The target was a secretion system C-terminal sorting domain-containing protein from Polaribacter, possibly a single domain of it: MKTLKKITLVALMLGTLMGYANEDKNTTDKKAKRTVKVEFKNVKKGQSLTIKDNQGTAFYSNEIKNSGNYSRIFNFSALEDGIYSAELNKDFEIHIKEFYVKNGLVTFLNNNNEKVFKPVIRAKENLIYVSKLAFKQESVKIIIHYNDEVVLSETLVGKELQRAYKLSKNKTGKYKIVVISDNRSYIKEFTL

The starting design was a 63-residue minibinder: MKKTFTYEGREFEYEVFPSAKYGDATYFFLLAKDIETGKEAIATAKKIGDKFTVLKLTYLEEI

Modelled complex:
């Protein structure tokens, strides 16, 4: 009965559990449920939804087929206990909704749309541009490889993170730019 | 005709790369070039209503 006590703790809102049976599908109601609606506004065709475990491993990935508002019902009851995230990957930002699974019951950790801004990486001829909006003053690391050898490694801190680099036109070959931001890696490759 | 901005007494022509909204502001990444010297730079700007402000400019670095 120890697991029932934990279920009872998750259902500390026993009155709300009864209300759950009566109140069908209230998105502001943070009651635990076996099936949940995952919603994102103003999505565009070609963006993607991923659902990740607490180690960042995606176990669901789907491309958005229709622009507009996205809504899909998921059954997460078979997931292991833990914290998960539903991430909508847009062109320049990622919208994140975290949820908690306990004994097959899902609770979203907040009602807001957490978001992170993606770094922007552009390569044009022998020029490289990197920009990031870092309103929480998070760090960004930039690593440039030439023929698989690191030729630049730089860490930026601040709100308006930006760099423009000029490569030597005489150093032809393979370049790889790795930008690490918000514990995510972004890669741009090109041949000069 | 390209648009221009002034930063620290220098005039730059620019093009907008991408933009993003945060609160009441729109933020822009600008590819910029000093009109007099031709030196290339990247900048971040903020727009609130009709007010456009360049927040930071960084010149091109050779590596």
């Amino acid at each position: 009965m120890k697991t029932l006590k934990k279920i009872t703790l998750v259902a500390l809102m026993l009155g709300t559990l009864m209300g759950y049976a009566n109140e069908d599908k209230n998105t502001t109601d943070k009651k635990a449920k076996r099936t949940v609606k995952v919603e994102f506004k103003n999505v565009k065709k070609g963006q993607s939804l991923t659902i990740k475990d607490n180690q960042g491993t995606a176990f669901y990935s789907n491309e958005i087929k229709n622009s507009g508002n996205y809504s899909r019902i998921f059954n997460f009851s078979a997931l292991e206990d833990g914290i998960y995230s539903a991430e909508l990957n847009k062109d320049f930002e990622i919208h994140i909704k975290e949820f908690y699974v306990k004994n097959g019951l899902v609770t979203f950790l907040n009602n807001n749309n957490e978001k992170v801004f993606k770094p922007v990486i552009r390569a044009k001829e022998n020029l490289i541009y990197v920009s990031k909006l870092a309103f929480k003053q998070e760090s960004v690391k930039i690593i440039i490889h030439y023929n698989d050898e690191v030729v630049l490694s730089e860490t930026l801190v601040g709100k308006e993170l930006q760099r423009a680099y000029k490569l030597s036109k005489n150093k032809t070959g393979k370049y790889k730019i790795v930008v690490i931001s918000d514990n995510r890696s972004y890669i741009k490759e090109f041949t000069l | 005709m390209k648009k221009t901005f002034t930063y620290e007494g220098r005039e730059f022509e620019y093009e907008v790369f991408p933009s993003a909204k945060y609160g009441d502001a729109t933020y822009f990444f600008l590819l910029a070039k000093d009109i007099e010297t031709g030196k290339e730079a990247i900048a971040t700007a903020k727009k609130i209503g009709d007010k456009f402000t360049v927040l930071k400019l960084t010149y091109l670095e050779e590596i």

The site lay mostly on target strands. The binder's second and third strands covered a largely hydrophobic patch including target Phe92, Phe117, Val120, Leu133 and Phe135, while its later strands and tail ran along target Glu160 to Leu167. All structures and binding changes described here were predicted computationally, not observed.

## Variant 1: positions 17, 29 and 63

Binder Phe17 was changed to Glu, Phe29 to Met and Ile63 to Phe. Both phenylalanines had touched target Val120, and Ile63 had rested on target Leu152, Tyr165 and Leu167. The binder bearing these mutations was predicted to fall far short of the starting design, then the current lead. No reliable complex emerged, and no single mutation could be blamed.

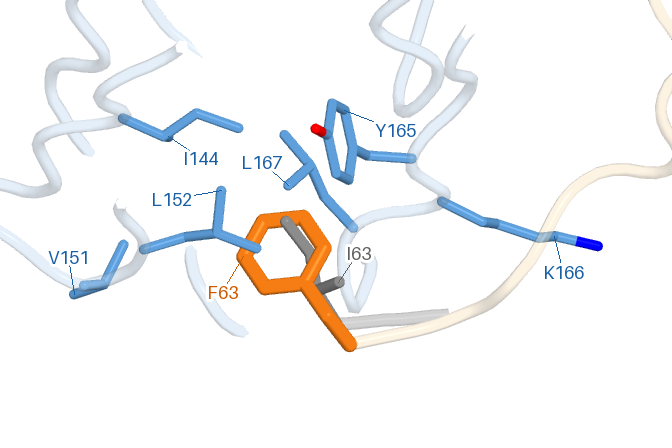
Ile63 to Phe near target Leu152, Tyr165 and Leu167, with the old side chain gray, the new one orange and target residues blue. Only one of the repeated predictions is pictured each time, with dashes for its possible hydrogen bonds; the text goes by what most predictions agree on, which may be fewer bonds.

## Variant 2: position 22

Binder Tyr22, which lay against target Phe117 and Phe135, was changed to Asp. Predicted engagement of the target persisted essentially unchanged, and the lead was kept. Asp22 still touched both rings and formed a salt bridge with target Lys115, which may have compensated for the smaller packing surface.

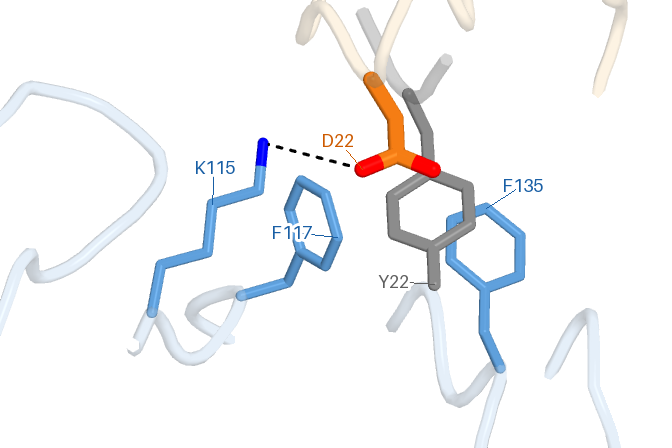
Tyr22 to Asp, with target Lys115, Phe117 and Phe135.

## Variant 3: positions 22, 29 and 55

Binder Tyr22 was changed to Trp, Phe29 to Ser and Leu55 to Phe. Tyr22 had met target Phe117 and Phe135, Phe29 had covered target Val120 and Ser131 to Leu133, and Leu55 had touched target Glu160. Against the current lead, the combination was predicted to give a far poorer binder. Its placement was uncertain; losing the Phe29 ring was one possible cause.

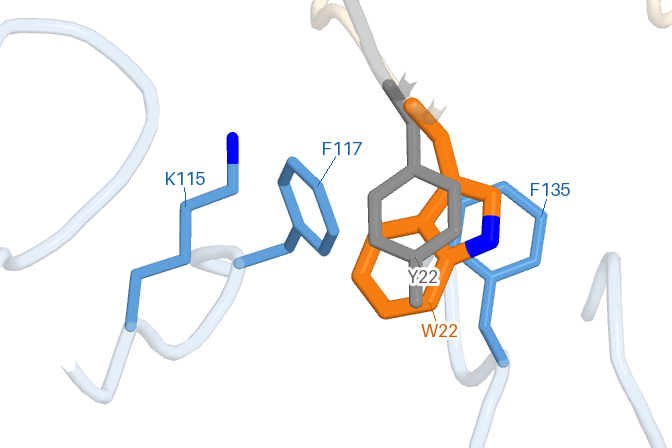
Tyr22 to Trp, with target Lys115, Phe117 and Phe135.

## Variant 4: positions 15, 22 and 29

Binder Glu15, which grazed target Arg122, was changed to Arg, while on the hydrophobic patch Tyr22 became Trp and Phe29 became Tyr. This binder was predicted to underperform the current lead severely and had no dependable pose. Repulsion from Arg122, a bulkier ring or a buried hydroxyl could each have contributed.

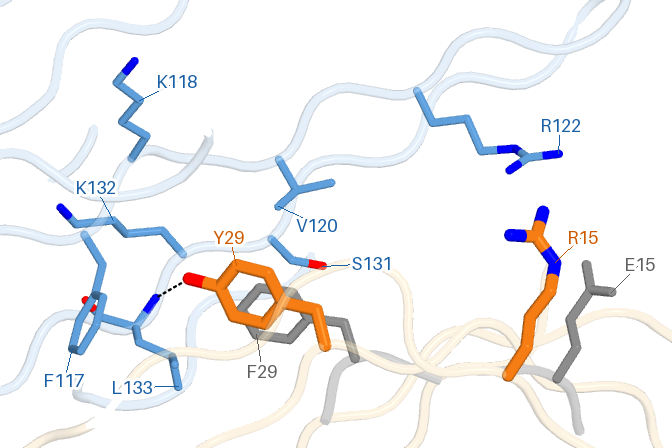
Phe29 to Tyr and Glu15 to Arg, with target residues including Val120, Arg122 and Leu133.

## Variant 5: position 29

Binder Phe29, spanning target Val120, Ser131, Lys132 and Leu133, was changed to Asn. Modelled engagement waned sharply, and no convincing complex remained. This mutation alone was therefore enough, probably because a small polar amide could not replace a ring in the middle of a hydrophobic patch.

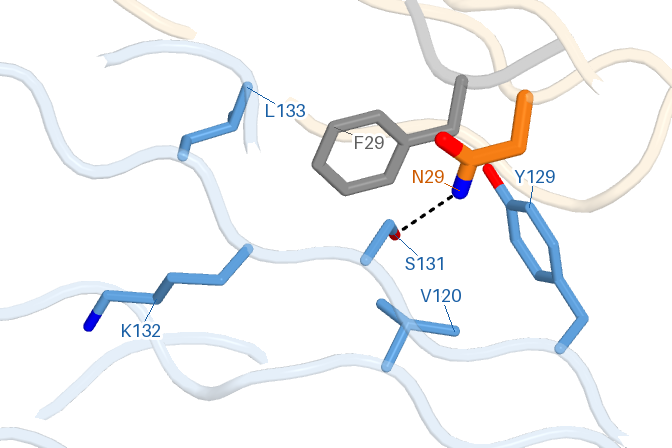
Phe29 to Asn, with target Val120, Tyr129, Ser131, Lys132 and Leu133.

## Variant 6: positions 21, 29 and 57

Binder Lys21 was changed to Leu, Phe29 to Ala and Leu57 to Val. Lys21 had made a backbone hydrogen bond to target Lys115, Phe29 had covered Val120, and Leu57 had only brushed Gln162. Against the current lead, these mutations were expected to leave a much poorer binder, with no settled pose. That fitted a need for Phe29, although the other mutations were not separated from it.

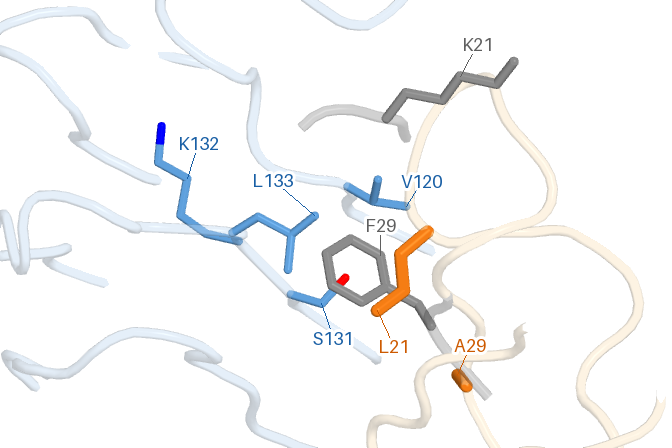
Phe29 to Ala and Lys21 to Leu, with target Val120, Ser131, Lys132 and Leu133.

## Variant 7: position 61

Binder Glu61 was changed to Asp. It had paired backbone to backbone with target Ala164 and Lys166, despite lying near the like charge of target Glu154. The binder bearing Asp61 was predicted to do far worse than the current lead. The pairing vanished, and binder Leu60 lost target Tyr165. Aspartate favors extended backbone less than glutamate does, which may have loosened the tail.

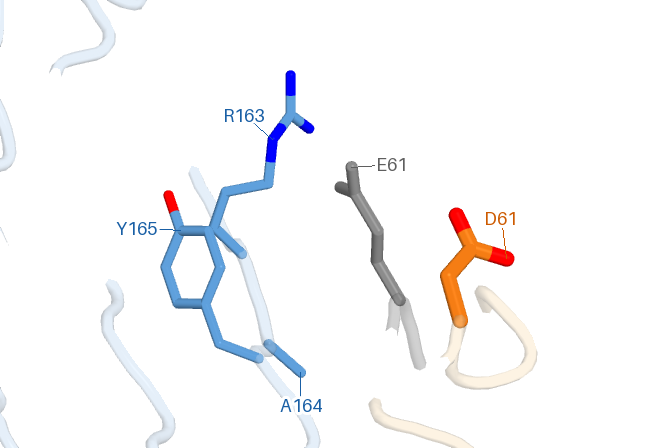
Glu61 to Asp, with target Arg163, Ala164 and Tyr165.

## Variant 8: position 63

Binder Ile63, which touched target Leu152, Tyr165 and Leu167 and bonded to the Lys166 backbone, was changed to Leu. Predicted engagement fell steeply. Leu63 kept the bond but exchanged Tyr165 for target Ile144, and binder Ile42 lost target Arg163. These modest shifts hardly explained so large a drop, though the shape of the side chain seemed to matter.

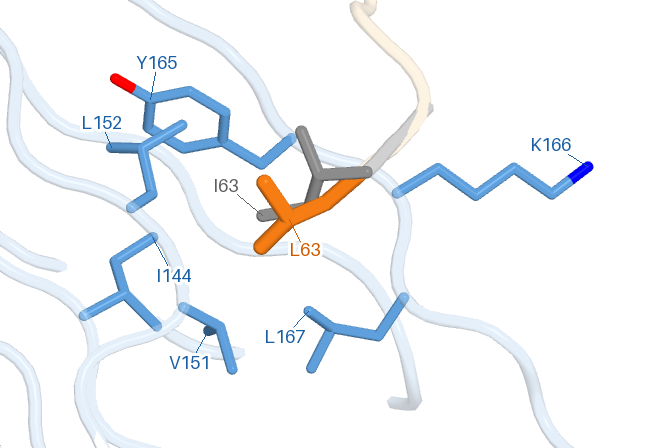
Ile63 to Leu, with target residues including Ile144, Leu152, Tyr165 and Leu167.

## Variant 9: position 63

Binder Ile63, in the same hydrophobic recess beside target Leu152, was changed to Met. Against the current lead, this was predicted to give a far poorer binder, which could not be placed reliably. Like leucine, methionine lacks a beta branch, suggesting that isoleucine's compact, strand-favoring shape secured the tail.

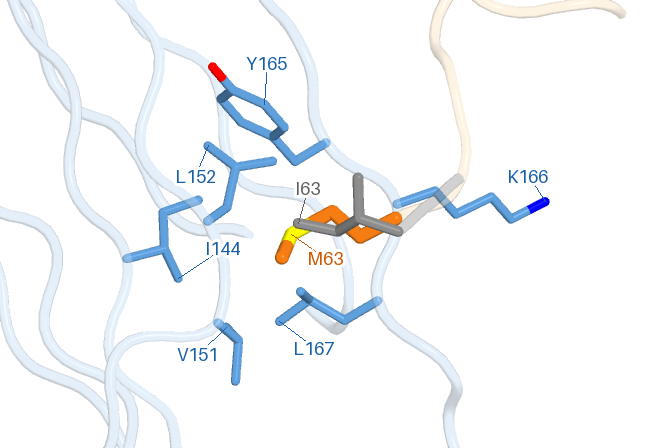
Ile63 to Met, with target residues including Leu152, Tyr165 and Leu167.

## Variant 10: position 17

Binder Phe17, lying on target Val120 and Arg122, was changed to Val. The resulting binder was predicted to trail the current lead badly. Val17 touched only Arg122, and binder Lys56 lost its hydrogen bond to the target Glu160 backbone. Valine was probably too short to cover Val120.

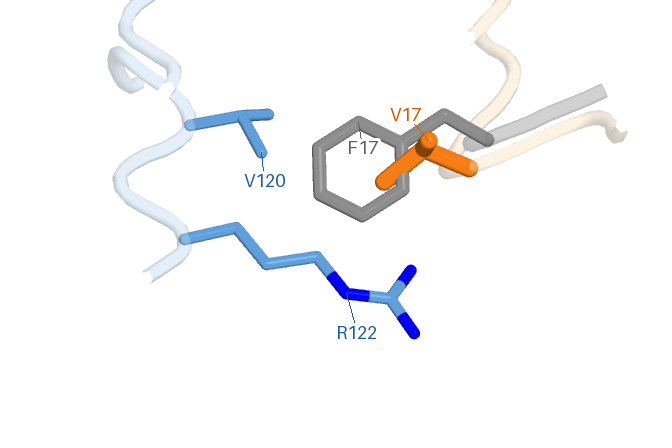
Phe17 to Val, with target Val120 and Arg122.

## Variant 11: position 43

Binder Ala43, in marginal contact with target Gln162, was changed to Arg. Computed engagement weakened greatly. Arg43 added no real contact. Binder Tyr27 gained target Glu160 and Glu61 gained Tyr165, but Pro18 and Phe29 both left Val120, and Phe29 also left Lys132. The long side chain may have shifted the binder off the hydrophobic patch indirectly.

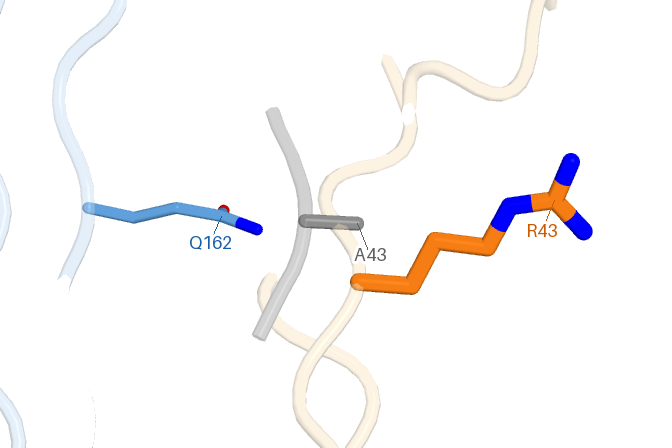
Ala43 to Arg, with target Gln162.

## Variant 12: positions 22, 56 and 57

Binder Tyr22 was changed to Trp, Lys56 to Arg and Leu57 to Asn. Tyr22 had touched target Phe117 and Phe135, Lys56 had hydrogen-bonded to Glu160 and Gln162, and Leu57 had grazed Gln162. Against the current lead, the predicted result was a far poorer binder without a credible pose. Trp22 had appeared in every case alongside other mutations, so its part remained unresolved.

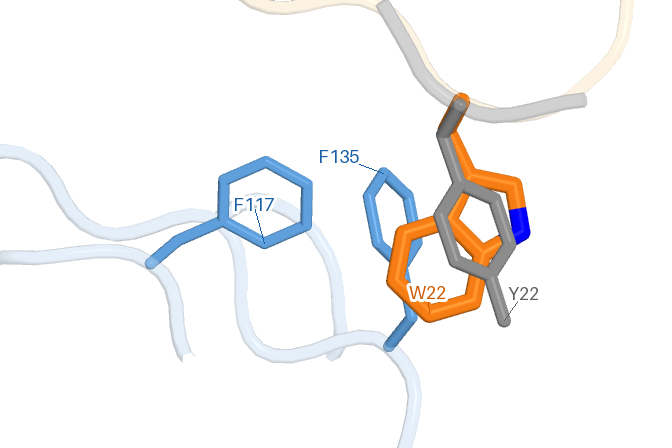
Tyr22 to Trp, with target Phe117 and Phe135.

## Variant 13: position 18

Binder Pro18, resting on target Phe92 and Val120, was changed to Ala. The binder bearing Ala18 was predicted to outperform the current lead and replaced it. Ala18 kept both contacts. Binder Glu61 took over target Tyr165 from Leu60, while Lys21 lost its bond to Lys115 and Phe29 lost Lys132. The contacts did not explain the gain; removing proline may have relaxed the strand.

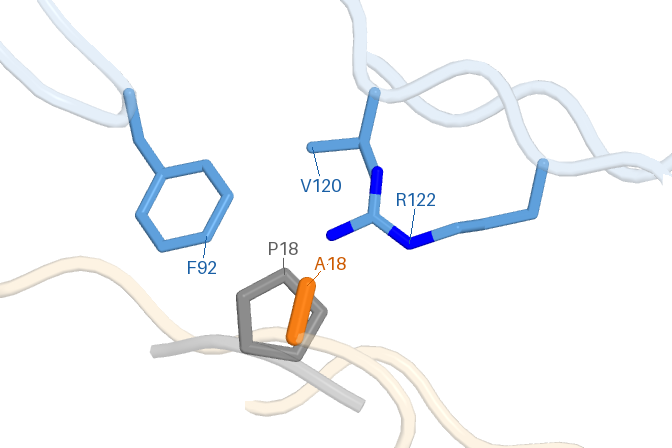
Pro18 to Ala, with target Phe92, Val120 and Arg122.

## Variant 14: position 61

In the Ala18 background, binder Glu61 was changed to Asp. It had paired with target Ala164 and Lys166 and leaned on Tyr165. Predicted engagement again waned sharply. Asp61 made no lasting contact, binder Ile42 lost Ala164, and Lys56 lost its backbone bond to Gln162, supporting the idea that aspartate unsettled the pairing along this edge.

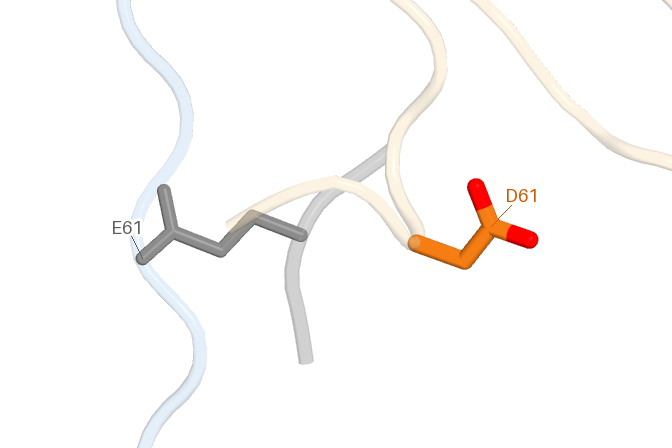
Glu61 to Asp, with the old binder laid onto the new pose and no target residue near enough to draw.

## Variant 15: positions 22, 56 and 61

Binder Tyr22 was changed to Glu, Lys56 to Tyr and Glu61 to Lys. Tyr22 had touched target Phe117 and Phe135, Lys56 had bonded to Glu160 and Gln162, and Glu61 had sat near Glu154. Against the current lead, the combination was predicted to give a better binder, and all three mutations were carried forward.

Glu22 kept both rings and formed a salt bridge with target Lys115, despite the nearby Glu93. Tyr56 lay against target Lys159 and Glu160 and retained the backbone bond to Gln162, while binder Thr58 gained a hydrogen bond to Glu160. Lys61 preserved the backbone pairing and replaced repulsion from Glu154 with a salt bridge. Better charge matching plausibly helped, but no mutation could be credited individually.

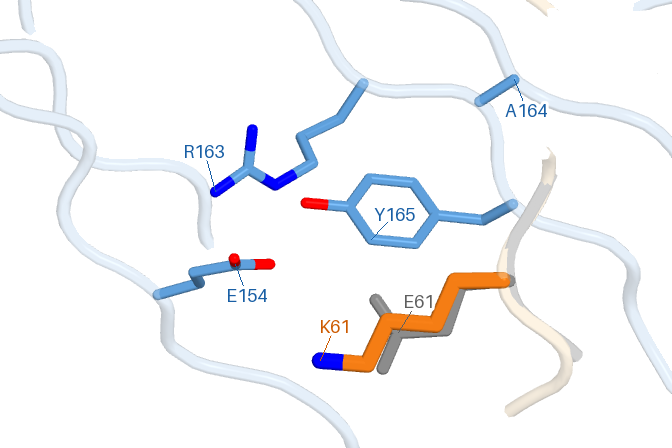
Glu61 to Lys, with target Glu154, Arg163, Ala164 and Tyr165.

## Variant 16: position 20

Binder Ala20, by now scarcely reaching target Leu133, was changed to Ile. This binder was predicted to surpass the current lead and succeeded it. Ile20 contacted target Phe92 and Leu133, and binder Phe17 gained Ser131. The larger side chain probably filled unused hydrophobic space.

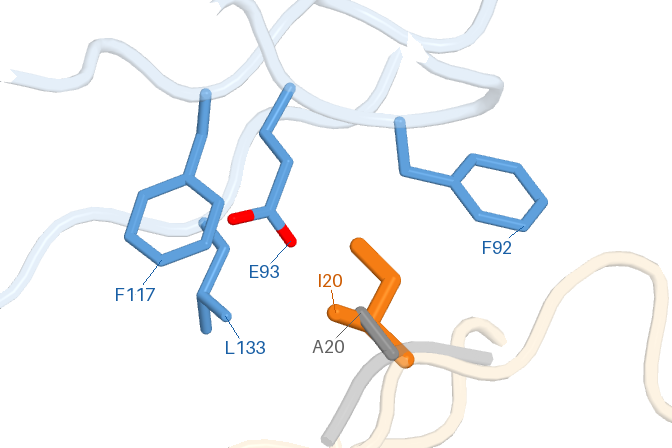
Ala20 to Ile, with target Phe92, Glu93, Phe117 and Leu133.

## Variant 17: position 60

Binder Leu60, which touched target Ala164 and Lys166, was changed to Met. Modelled engagement stayed about the same, and Leu60 was retained. Met60 also reached target Leu127 and Tyr165, but its greater flexibility may have offset the extra contact.

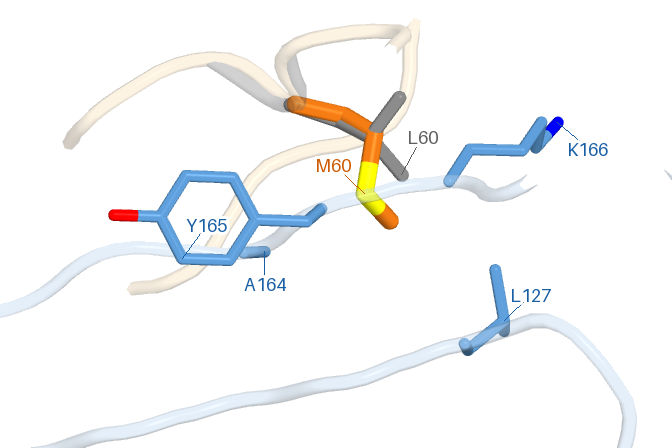
Leu60 to Met, with target Leu127, Ala164, Tyr165 and Lys166.

## The final design and the target's preferences

The best design was variant 16, carrying Ala18, Ile20, Glu22, Tyr56 and Lys61: MKKTFTYEGREFEYEVFASIKEGDATYFFLLAKDIETGKEAIATAKKIGDKFTVLYLTYLKEI

It was predicted to bind far better than the starting design, with a confidently modelled interface.

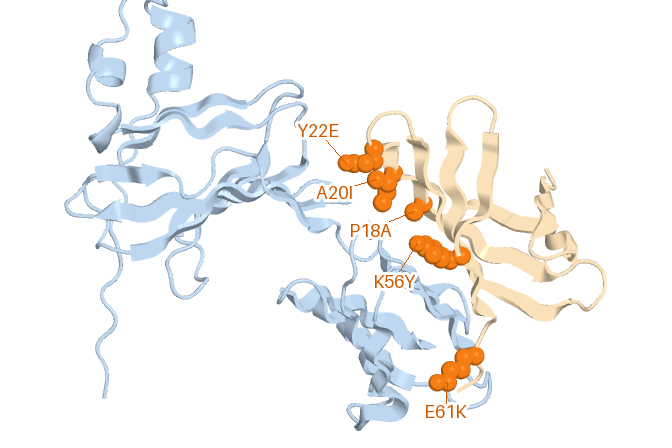
The final complex, with the target pale blue, the binder pale orange and side chains that differ from the start as orange spheres.

On the hydrophobic patch, the predictions favored binder Phe17 and Phe29 over target Val120, alanine rather than proline at 18, and isoleucine at 20. Position 22 accepted an acidic side chain facing target Lys115.

Along the target's edge, the favored design kept hydrogen bonds from binder Ile42, Thr44, Tyr56 and Thr58 to Gln162, and backbone pairing from positions 61 and 63. Lys61 complemented target Glu154, though it was tested only together with Glu22 and Tyr56. Position 63 preferred isoleucine, whereas 60 accepted leucine or methionine.

The predictions argued against small or polar replacements for Phe17 and Phe29, arginine at 43, aspartate at 61, and even conservative substitution of Ile63.